Nanobody design against a DUF2500 domain-containing protein

A site that mixes greasy side chains with charged groups and exposed backbone poses a chemical problem: a binder must cover the nonpolar surface without leaving buried polar atoms unpaired. The target here is a DUF2500 domain-containing protein from Bacillota, possibly one domain of it, and the binder is a 118-residue nanobody. Every structure and every reported effect on binding is a computational prediction, not an experimental measurement.

Target sequence: MRYLYLYSPRLTVDATIVAKRMDITHHHHANPGNAAHHSSSSTCYYVTFQVESGDRMELQVKGNEYGMLVEGDYGKLSFQGTRYLGFERQV

Starting nanobody: QVQLQESGGGLVQAGGSLRLSCAASAANLSSFLMGWYRQAPGKERAAAAAALGNTILYAADSVKGRFTISRDNAKNTVYLQMNSLKPEDTAVYYCAAIKFGGDNKEYWGQGTQVTVSS

Folding the sequences together gives this model.
Amino acid sequence: MRYLYLYSPRLTVDATIVAKRMDITHHHHANPGNAAHHSSSSTCYYVTFQVESGDRMELQVKGNEYGMLVEGDYGKLSFQGTRYLGFERQV
Amino acid sequence: QVQLQESGGGLVQAGGSLRLSCAASAANLSSFLMGWYRQAPGKERAAAAAALGNTILYAADSVKGRFTISRDNAKNTVYLQMNSLKPEDTAVYYCAAIKFGGDNKEYWGQGTQVTVSS
């Protein structure tokens, strides 16, 4: 079953951001004559949200969202299945 | 990998109760979003109830007050208590688990039939 999020409701919960991490994967392209000069990387950005019960959810976010999501921020987390939809910070 | 097996389905008269079980293997469910989904004849599969840990995050309007999701972490098992059953609750019920983090894995059980007669 591939599309759990299609069967899942869009949910909004109160949450605090408690951790952030990047997962950087280095791609070393096979080019033996020039090997050290041909590498690339891809980055996945993850944010961990803690809900009121103390349970935690780690969700992948986009890079342009990642910089605006700060540990300690409290607000409304919206998601659908495994898919991060947004976080609306509350003061 | 997580394997999910539902049980507890069957035939019940309207107004009756059933308790569905979803036994999980090979993983600790404490960090999973657990849900019960159902697919009635001719309908798309849809969420009935979901919880993260012991916190109920969702119950469909059609089942609110009647269905309760819970878990027993010692048995690695999630339950759906279904009360005041109606013929409209007739469906195949699926247990699903979402593991957050990394690649975000989604796991499904095989389904258990619930039939509510009038």

Numbering runs sequentially along each chain, not by an antibody scheme. Initially, the nanobody's framework lies against the target's helical Leu4 and Tyr7. Its CDR2 loop reaches target strand residues including Val13, Val51 and Met57, while CDR3 meets target Met57 to Leu59, Gly81 and Thr82. Each trial changes the best nanobody so far, called the parent.

The first trial is Phe100Tyr/Asp103Gly in CDR3. Phe100 rests on target Met57, Leu59 and Thr82, while Asp103 has no stable contact. The design ranks far higher and becomes the parent. Tyr100 still covers Met57 and Leu59 and adds a hydrogen bond to the target's Gly81 backbone, and binder Ser31 gains bonds to target Asp55 and Arg56. The new hydroxyl plausibly anchors the ring, although removing an acid near target Glu58 may also help.

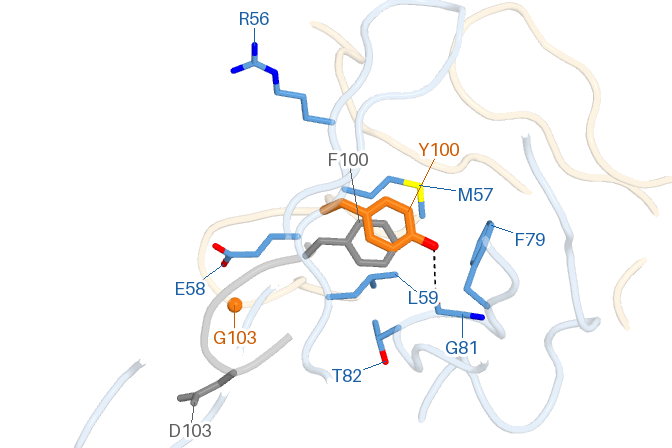
Phe100Tyr/Asp103Gly near target Met57, Glu58, Leu59 and Gly81, with old side chains gray, new ones orange and target residues blue. These views use one predicted model apiece and draw its polar contacts as dashes; the discussion ignores those that don't recur across predictions.

Leu52Tyr replaces a CDR2 leucine that sits against target Val51, Asp55 and Met57. It is predicted to destabilize the complex. Tyrosine touches the same three residues, but the bonds from binder Ser31 disappear, suggesting that the larger ring shifts the neighboring loops.

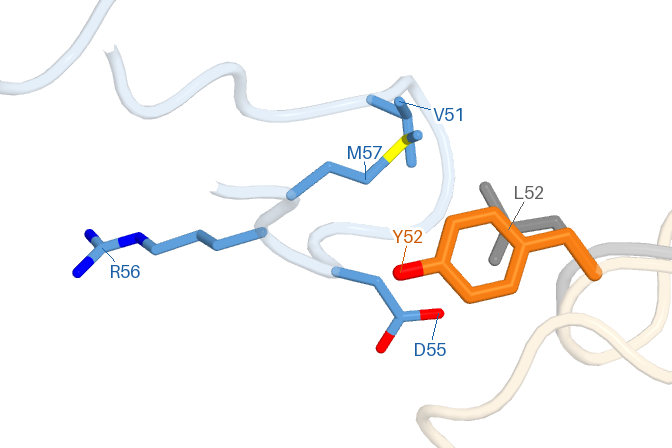
Leu52Tyr beside target Val51, Asp55 and Met57.

Gly101Ser/Asn104Pro alters CDR3, where Gly101 grazes target Glu58 and Asn104 bonds to that residue's backbone while touching target Thr82. The ranking is essentially unchanged, so the parent stays. Pro104 meets target Leu59 and Thr82, and binder Tyr100 and Gly103 bond to Glu58 through their backbones. These gains may simply offset the lost Asn104 and Ser31 bonds.

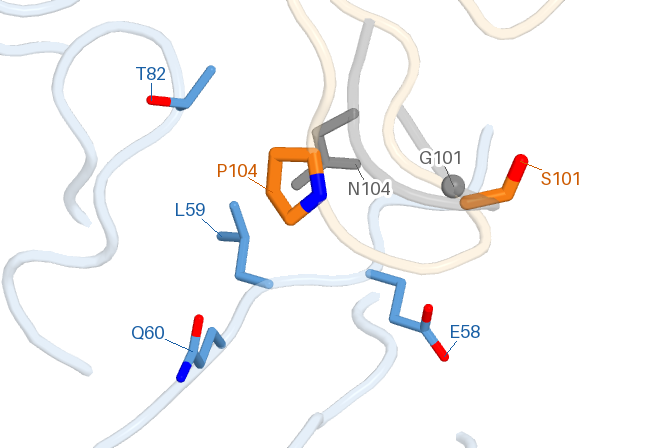
Gly101Ser/Asn104Pro with target Glu58, Leu59 and Thr82.

Ser31Val/Leu52Val removes the CDR1 serine that bonds to target Asp55 and Arg56 and shortens the leucine on target Val51 and Met57. This pair ranks lower. Val31 makes no lasting contact, Val52 only brushes target Leu11 and Phe79, and binder Leu57 leaves target Leu11 and Val13. Valine may be too short to seat CDR2.

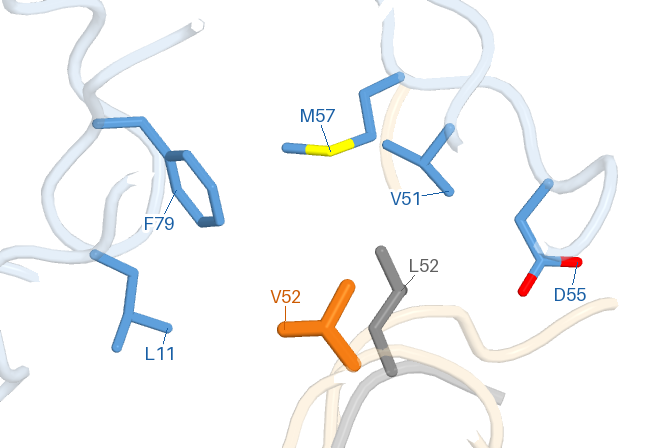
Leu52Val among target Leu11, Val51, Met57 and Phe79.

In Gly53Ser/Leu57Phe, the CDR2 glycine lies at the fringe of target Asp55 and the leucine covers target Leu11 and Val13. The result ranks worse than the parent. The new serine adds little and Phe57 holds no steady contact, so lost nonpolar packing is a likely cause.

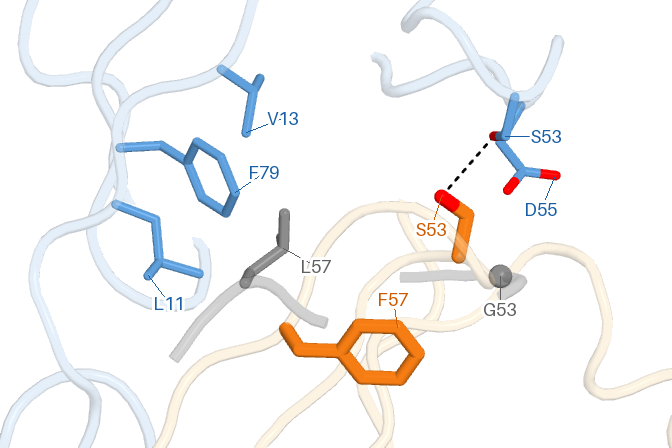
Gly53Ser/Leu57Phe near target Leu11, Val13, Ser53 and Asp55.

Ser31Gly/Gly101Ser/Asn104Ala replaces the serine bonded to target Asp55 and Arg56, the glycine beside target Glu58, and the asparagine on Glu58 and Thr82. The changes are predicted to stabilize the complex and are carried forward. Ala104 keeps the Thr82 contact, while Gly31 and Ser101 touch the target only lightly. Backbone-to-backbone bonds form from binder Ala47 to target Tyr7 and from binder Tyr100 to Glu58. Closer backbone pairing may contribute, but both bonds also appear with Gly101Ser/Asn104Pro, which brings no gain.

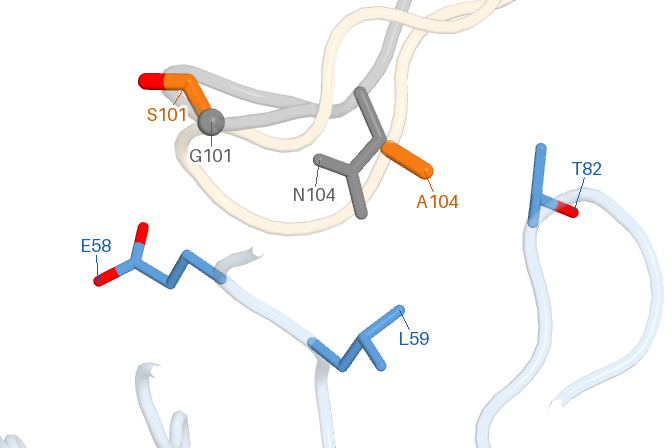
Gly101Ser and Asn104Ala beside target Glu58, Leu59 and Thr82.

Gly53Phe/Tyr58Lys changes the CDR2 glycine near target Asp55 and the tyrosine lying on target Pro9 and Leu11. The design ranks far worse. Phe53 reaches target Val51, Asp55 and Met57, while binder Leu52 loses Asp55. Lys58 retains the tyrosine's partners. The new ring may crowd Leu52, and lysine probably covers a nonpolar patch less well than tyrosine.

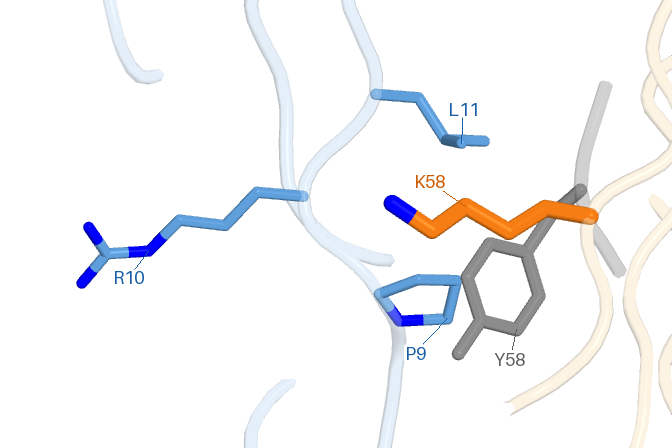
Tyr58Lys with target Pro9, Arg10 and Leu11.

Lys99Asp reverses the charge of a CDR3 residue that has no regular contact with the target. It ranks higher and becomes the parent. Asp99 makes no contact either, so direct interactions do not explain the gain; longer-range electrostatics or loop shape might.

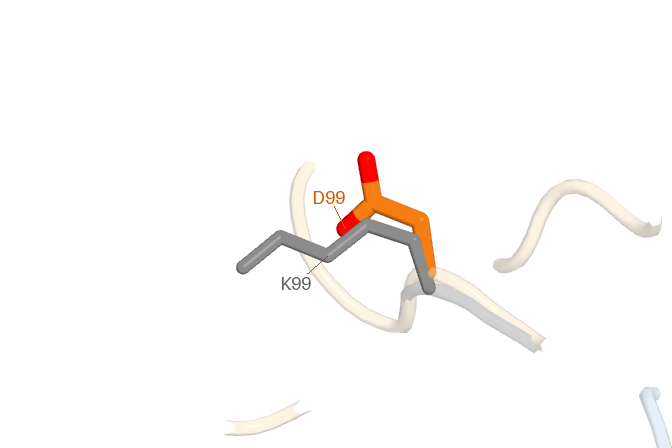
Lys99Asp, with no target residue close enough to draw.

Leu52Val/Leu57Ile swaps two CDR2 leucines, the first on target Val51, Asp55 and Met57 and the second on target Leu11. The pair is predicted to destabilize the complex severely. Ile57 still meets Leu11, but Val52 keeps only Asp55. Uncovering Val51 and Met57 is the likeliest cost.

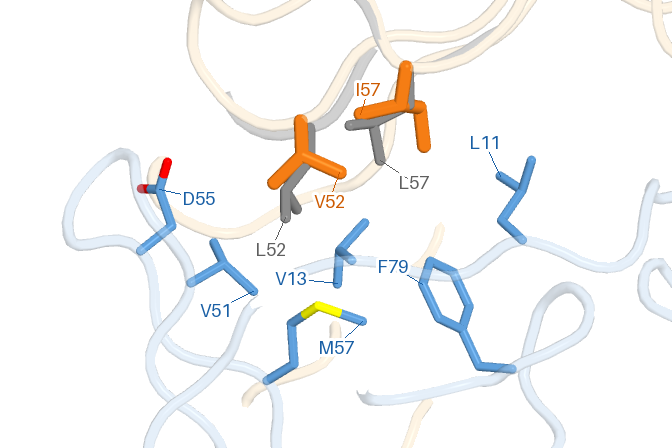
Leu52Val/Leu57Ile among target Leu11, Val51, Asp55 and Met57.

Leu52Tyr/Tyr100Phe changes the same Leu52 along with the CDR3 tyrosine that covers target Met57 and Leu59 and bonds to the Glu58 and Gly81 backbones. This combination ranks far lower. Tyr52 misses target Val51. Phe100 keeps its packing and the Glu58 bond and adds target Phe79, but cannot bond to Gly81. The drop exceeds that of Leu52Tyr alone, which hints that the Tyr100 hydroxyl matters, though the parents differ.

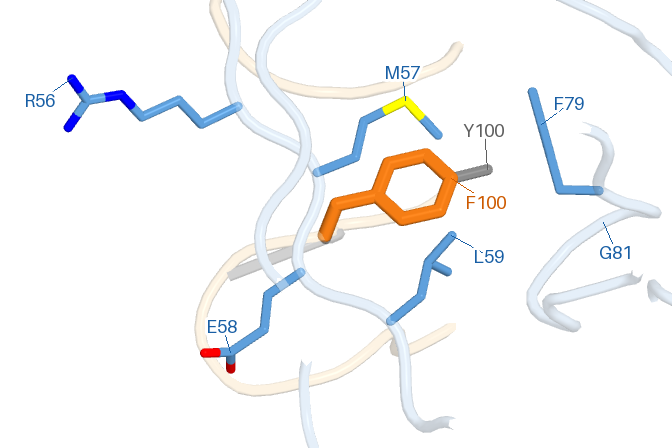
Tyr100Phe near target Met57, Leu59, Phe79 and Gly81.

Gly53Lys/Ala96Leu enlarges two residues that only skim the target, at Asp55 and Leu4 respectively. The variant ranks worse. Lys53 forms a salt bridge with Asp55 and Leu96 packs against Leu4, but binder Leu52 loses target Asp55 and Met57, and binder Gly102 loses its bond to target Glu58. The new contacts apparently do not repay those losses.

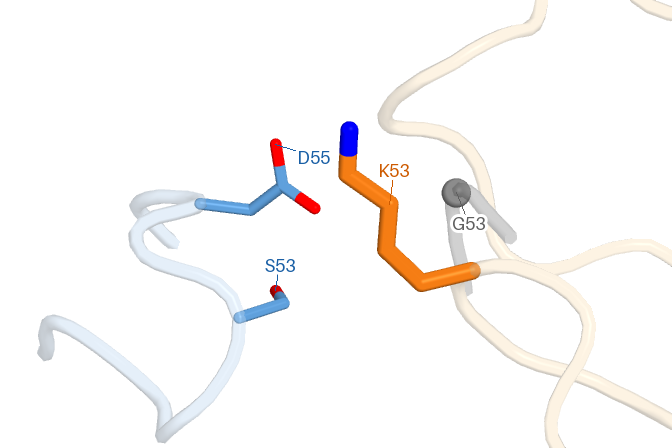
Gly53Lys beside target Ser53 and Asp55.

Gly53Ser/Ser101Glu changes residues in light contact with target Asp55 and Glu58 respectively. Predicted stability falls. The new serine bonds to Asp55, yet binder Leu52 again loses Asp55 and Met57, suggesting that even a small side chain at 53 can disturb its neighbor. Glu101 also places an acid near Glu58, which may be repulsive.

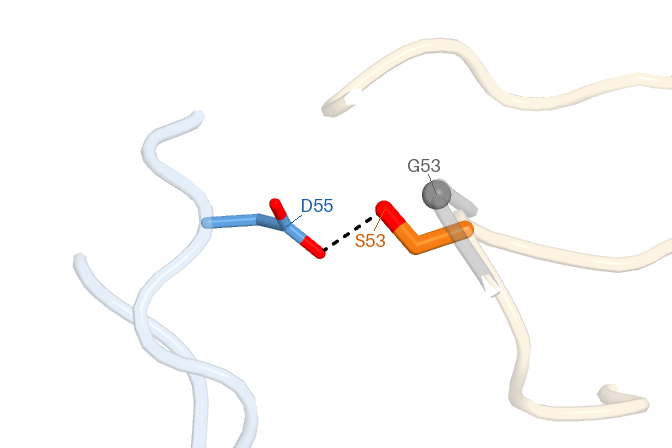
Gly53Ser with target Asp55.

Leu29Ile/Gly102Ser combines a CDR1 residue that has no steady target contact with a CDR3 glycine whose backbone bonds to target Glu58. The design ranks better and is adopted as the parent. Ile29 stays off the target, and Ser102 only brushes target Arg21 and Glu58. The contacts offer no explanation, and neither change can be credited alone.

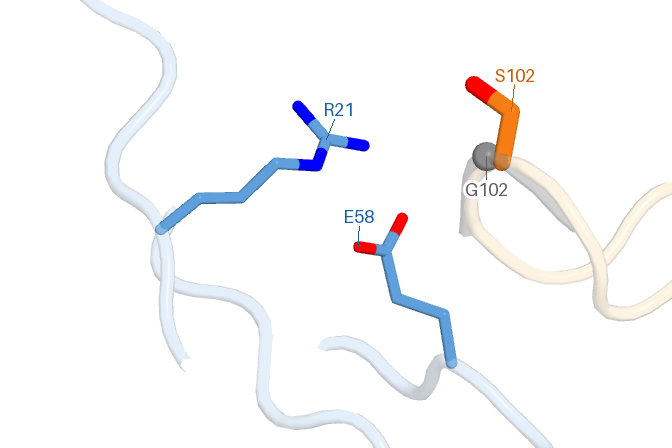
Gly102Ser near target Arg21 and Glu58.

Leu57Pro replaces the CDR2 leucine resting on target Leu11. It ranks lower. Pro57 has no stable contact, binder Leu52 loses target Val51 and Asp55, and binder Leu33 loses target Phe79. Proline removes the leucine's reach and may also distort the local backbone.

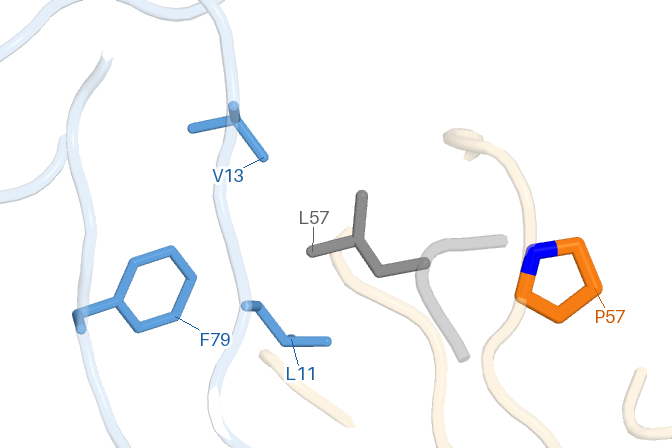
Leu57Pro with target Leu11, Val13 and Phe79.

Leu57Thr/Gly103Arg/Ala104Tyr changes that leucine, the glycine whose backbone bonds to target Glu58, and the alanine on target Thr82. A large destabilization is predicted. Thr57 lets go of Leu11, Arg103 loses the Glu58 bond and approaches the like-charged target Arg21, and Tyr104 stays on Thr82. Lost packing and charge repulsion could both contribute.

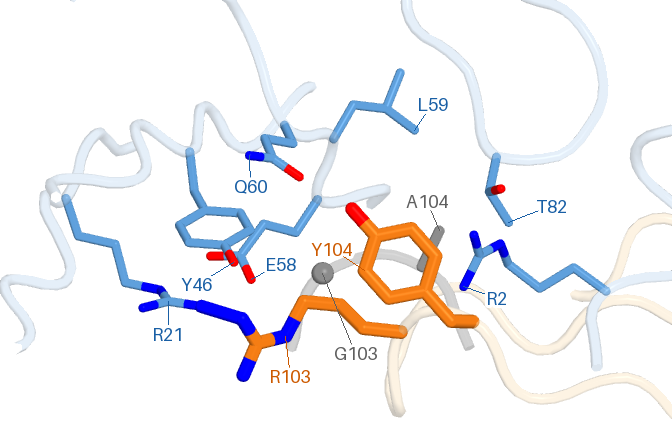
Gly103Arg and Ala104Tyr near target Arg21, Glu58 and Thr82.

In Ser30Lys/Ala97Leu/Glu106Tyr, the serine grazes target Asp55 and the alanine grazes target Leu4. Glu106 lies against target Tyr3 and Leu4 and bonds to the Leu4 backbone. The variant ranks far worse, and the model cannot place it on the target with confidence. No new contacts can be assigned, although added bulk near Leu4 or loss of the glutamate's bond are possible causes.

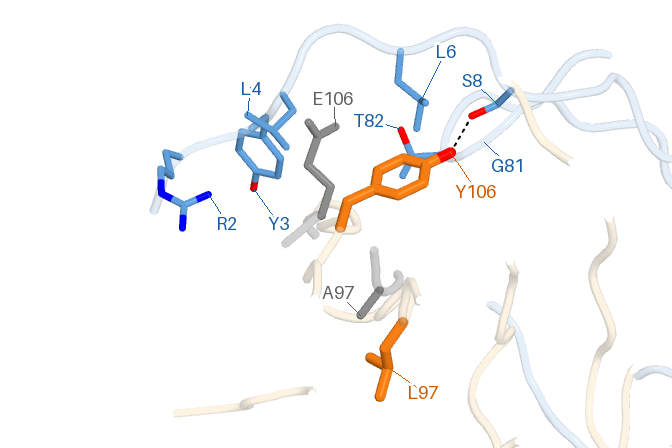
Ala97Leu and Glu106Tyr near target Tyr3, Leu4 and Thr82.

Ile98Leu/Gly103His alters the CDR3 isoleucine on target Leu4, Gly81 and Thr82 and the glycine bonded to target Glu58. The design falls far down the ranking. Leu98 keeps the same partners, and His103 retains the Glu58 bond while adding bonds to target Arg21 and Tyr46. Binder Glu106 loses target Tyr3, but the contacts hardly account for so large a drop. Poorer fit at 98 or loop strain at 103 is possible.

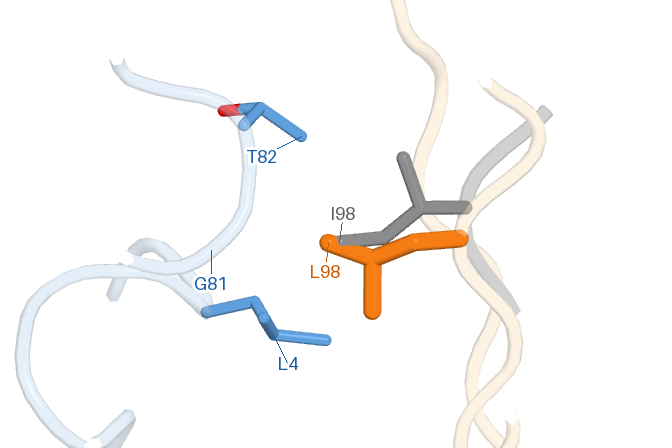
Ile98Leu against target Leu4, Gly81 and Thr82.

Leu52Lys/Thr55Asn replaces the leucine on target Val51, Asp55 and Met57 and a CDR2 threonine at the edge of target Ser53. It ranks worse. Lys52 makes a salt bridge with Asp55 and still touches Met57 but gives up Val51, while Asn55 remains peripheral. An exposed ion pair seems a poor trade for nonpolar packing here.

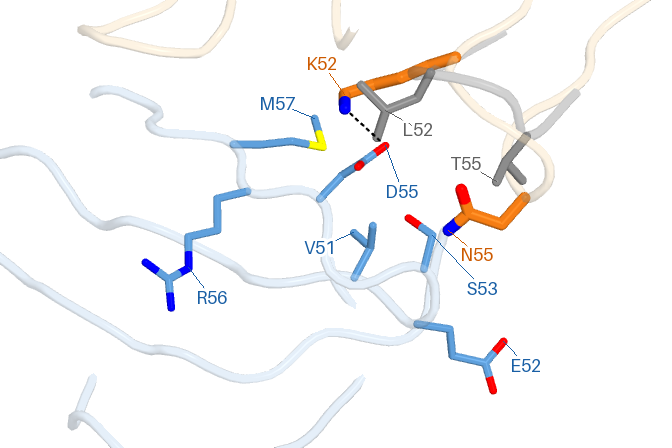
Leu52Lys/Thr55Asn near target Val51, Ser53, Asp55 and Met57.

The best design is therefore the parent produced by Leu29Ile/Gly102Ser. It carries Leu29Ile/Ser31Gly/Lys99Asp/Phe100Tyr/Gly101Ser/Gly102Ser/Asp103Gly/Asn104Ala, ranks far higher than the start and has a confidently predicted interface.

Final nanobody: QVQLQESGGGLVQAGGSLRLSCAASAANISGFLMGWYRQAPGKERAAAAAALGNTILYAADSVKGRFTISRDNAKNTVYLQMNSLKPEDTAVYYCAAIDYSSGAKEYWGQGTQVTVSS

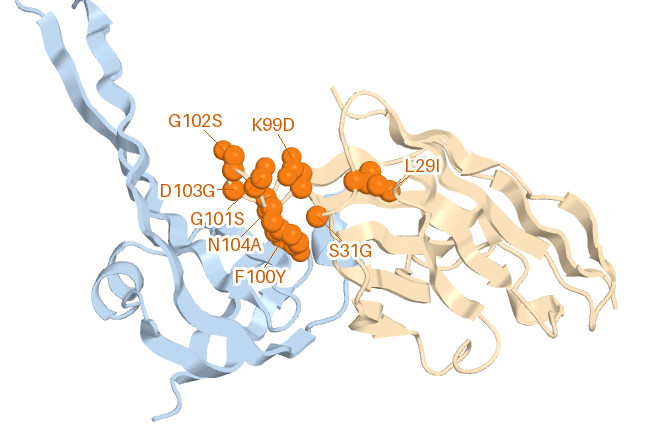
The whole final complex, with the target pale blue, the binder pale orange and side chains that differ from the start as orange spheres.

Against this target, the predictions favor nonpolar packing supported by backbone hydrogen bonds. The binder's Tyr37, Arg45 and Trp108, never varied, surround target Tyr7, while Ile98 and Glu106 meet target Leu4. In CDR2, the preferred set is leucine at 52 for target Val51 and Met57, glycine at 53, leucine at 57 for target Leu11, and tyrosine at 58 for target Pro9 and Leu11. In CDR3, it is aspartate over lysine at 99, tyrosine at 100 to cover target Met57 and Leu59 and bond to Gly81, glycine at 103 beside target Glu58, and alanine at 104 on target Thr82.

The predictions disfavor shorter, aromatic or charged replacements for binder Leu52, any side chain tried at 53, bulky or basic residues at 103, and salt bridges to target Asp55 gained at the expense of packing. Apart from Leu52Tyr, Leu57Pro and Lys99Asp, every change comes in combination with others, so most of these preferences are correspondingly less certain.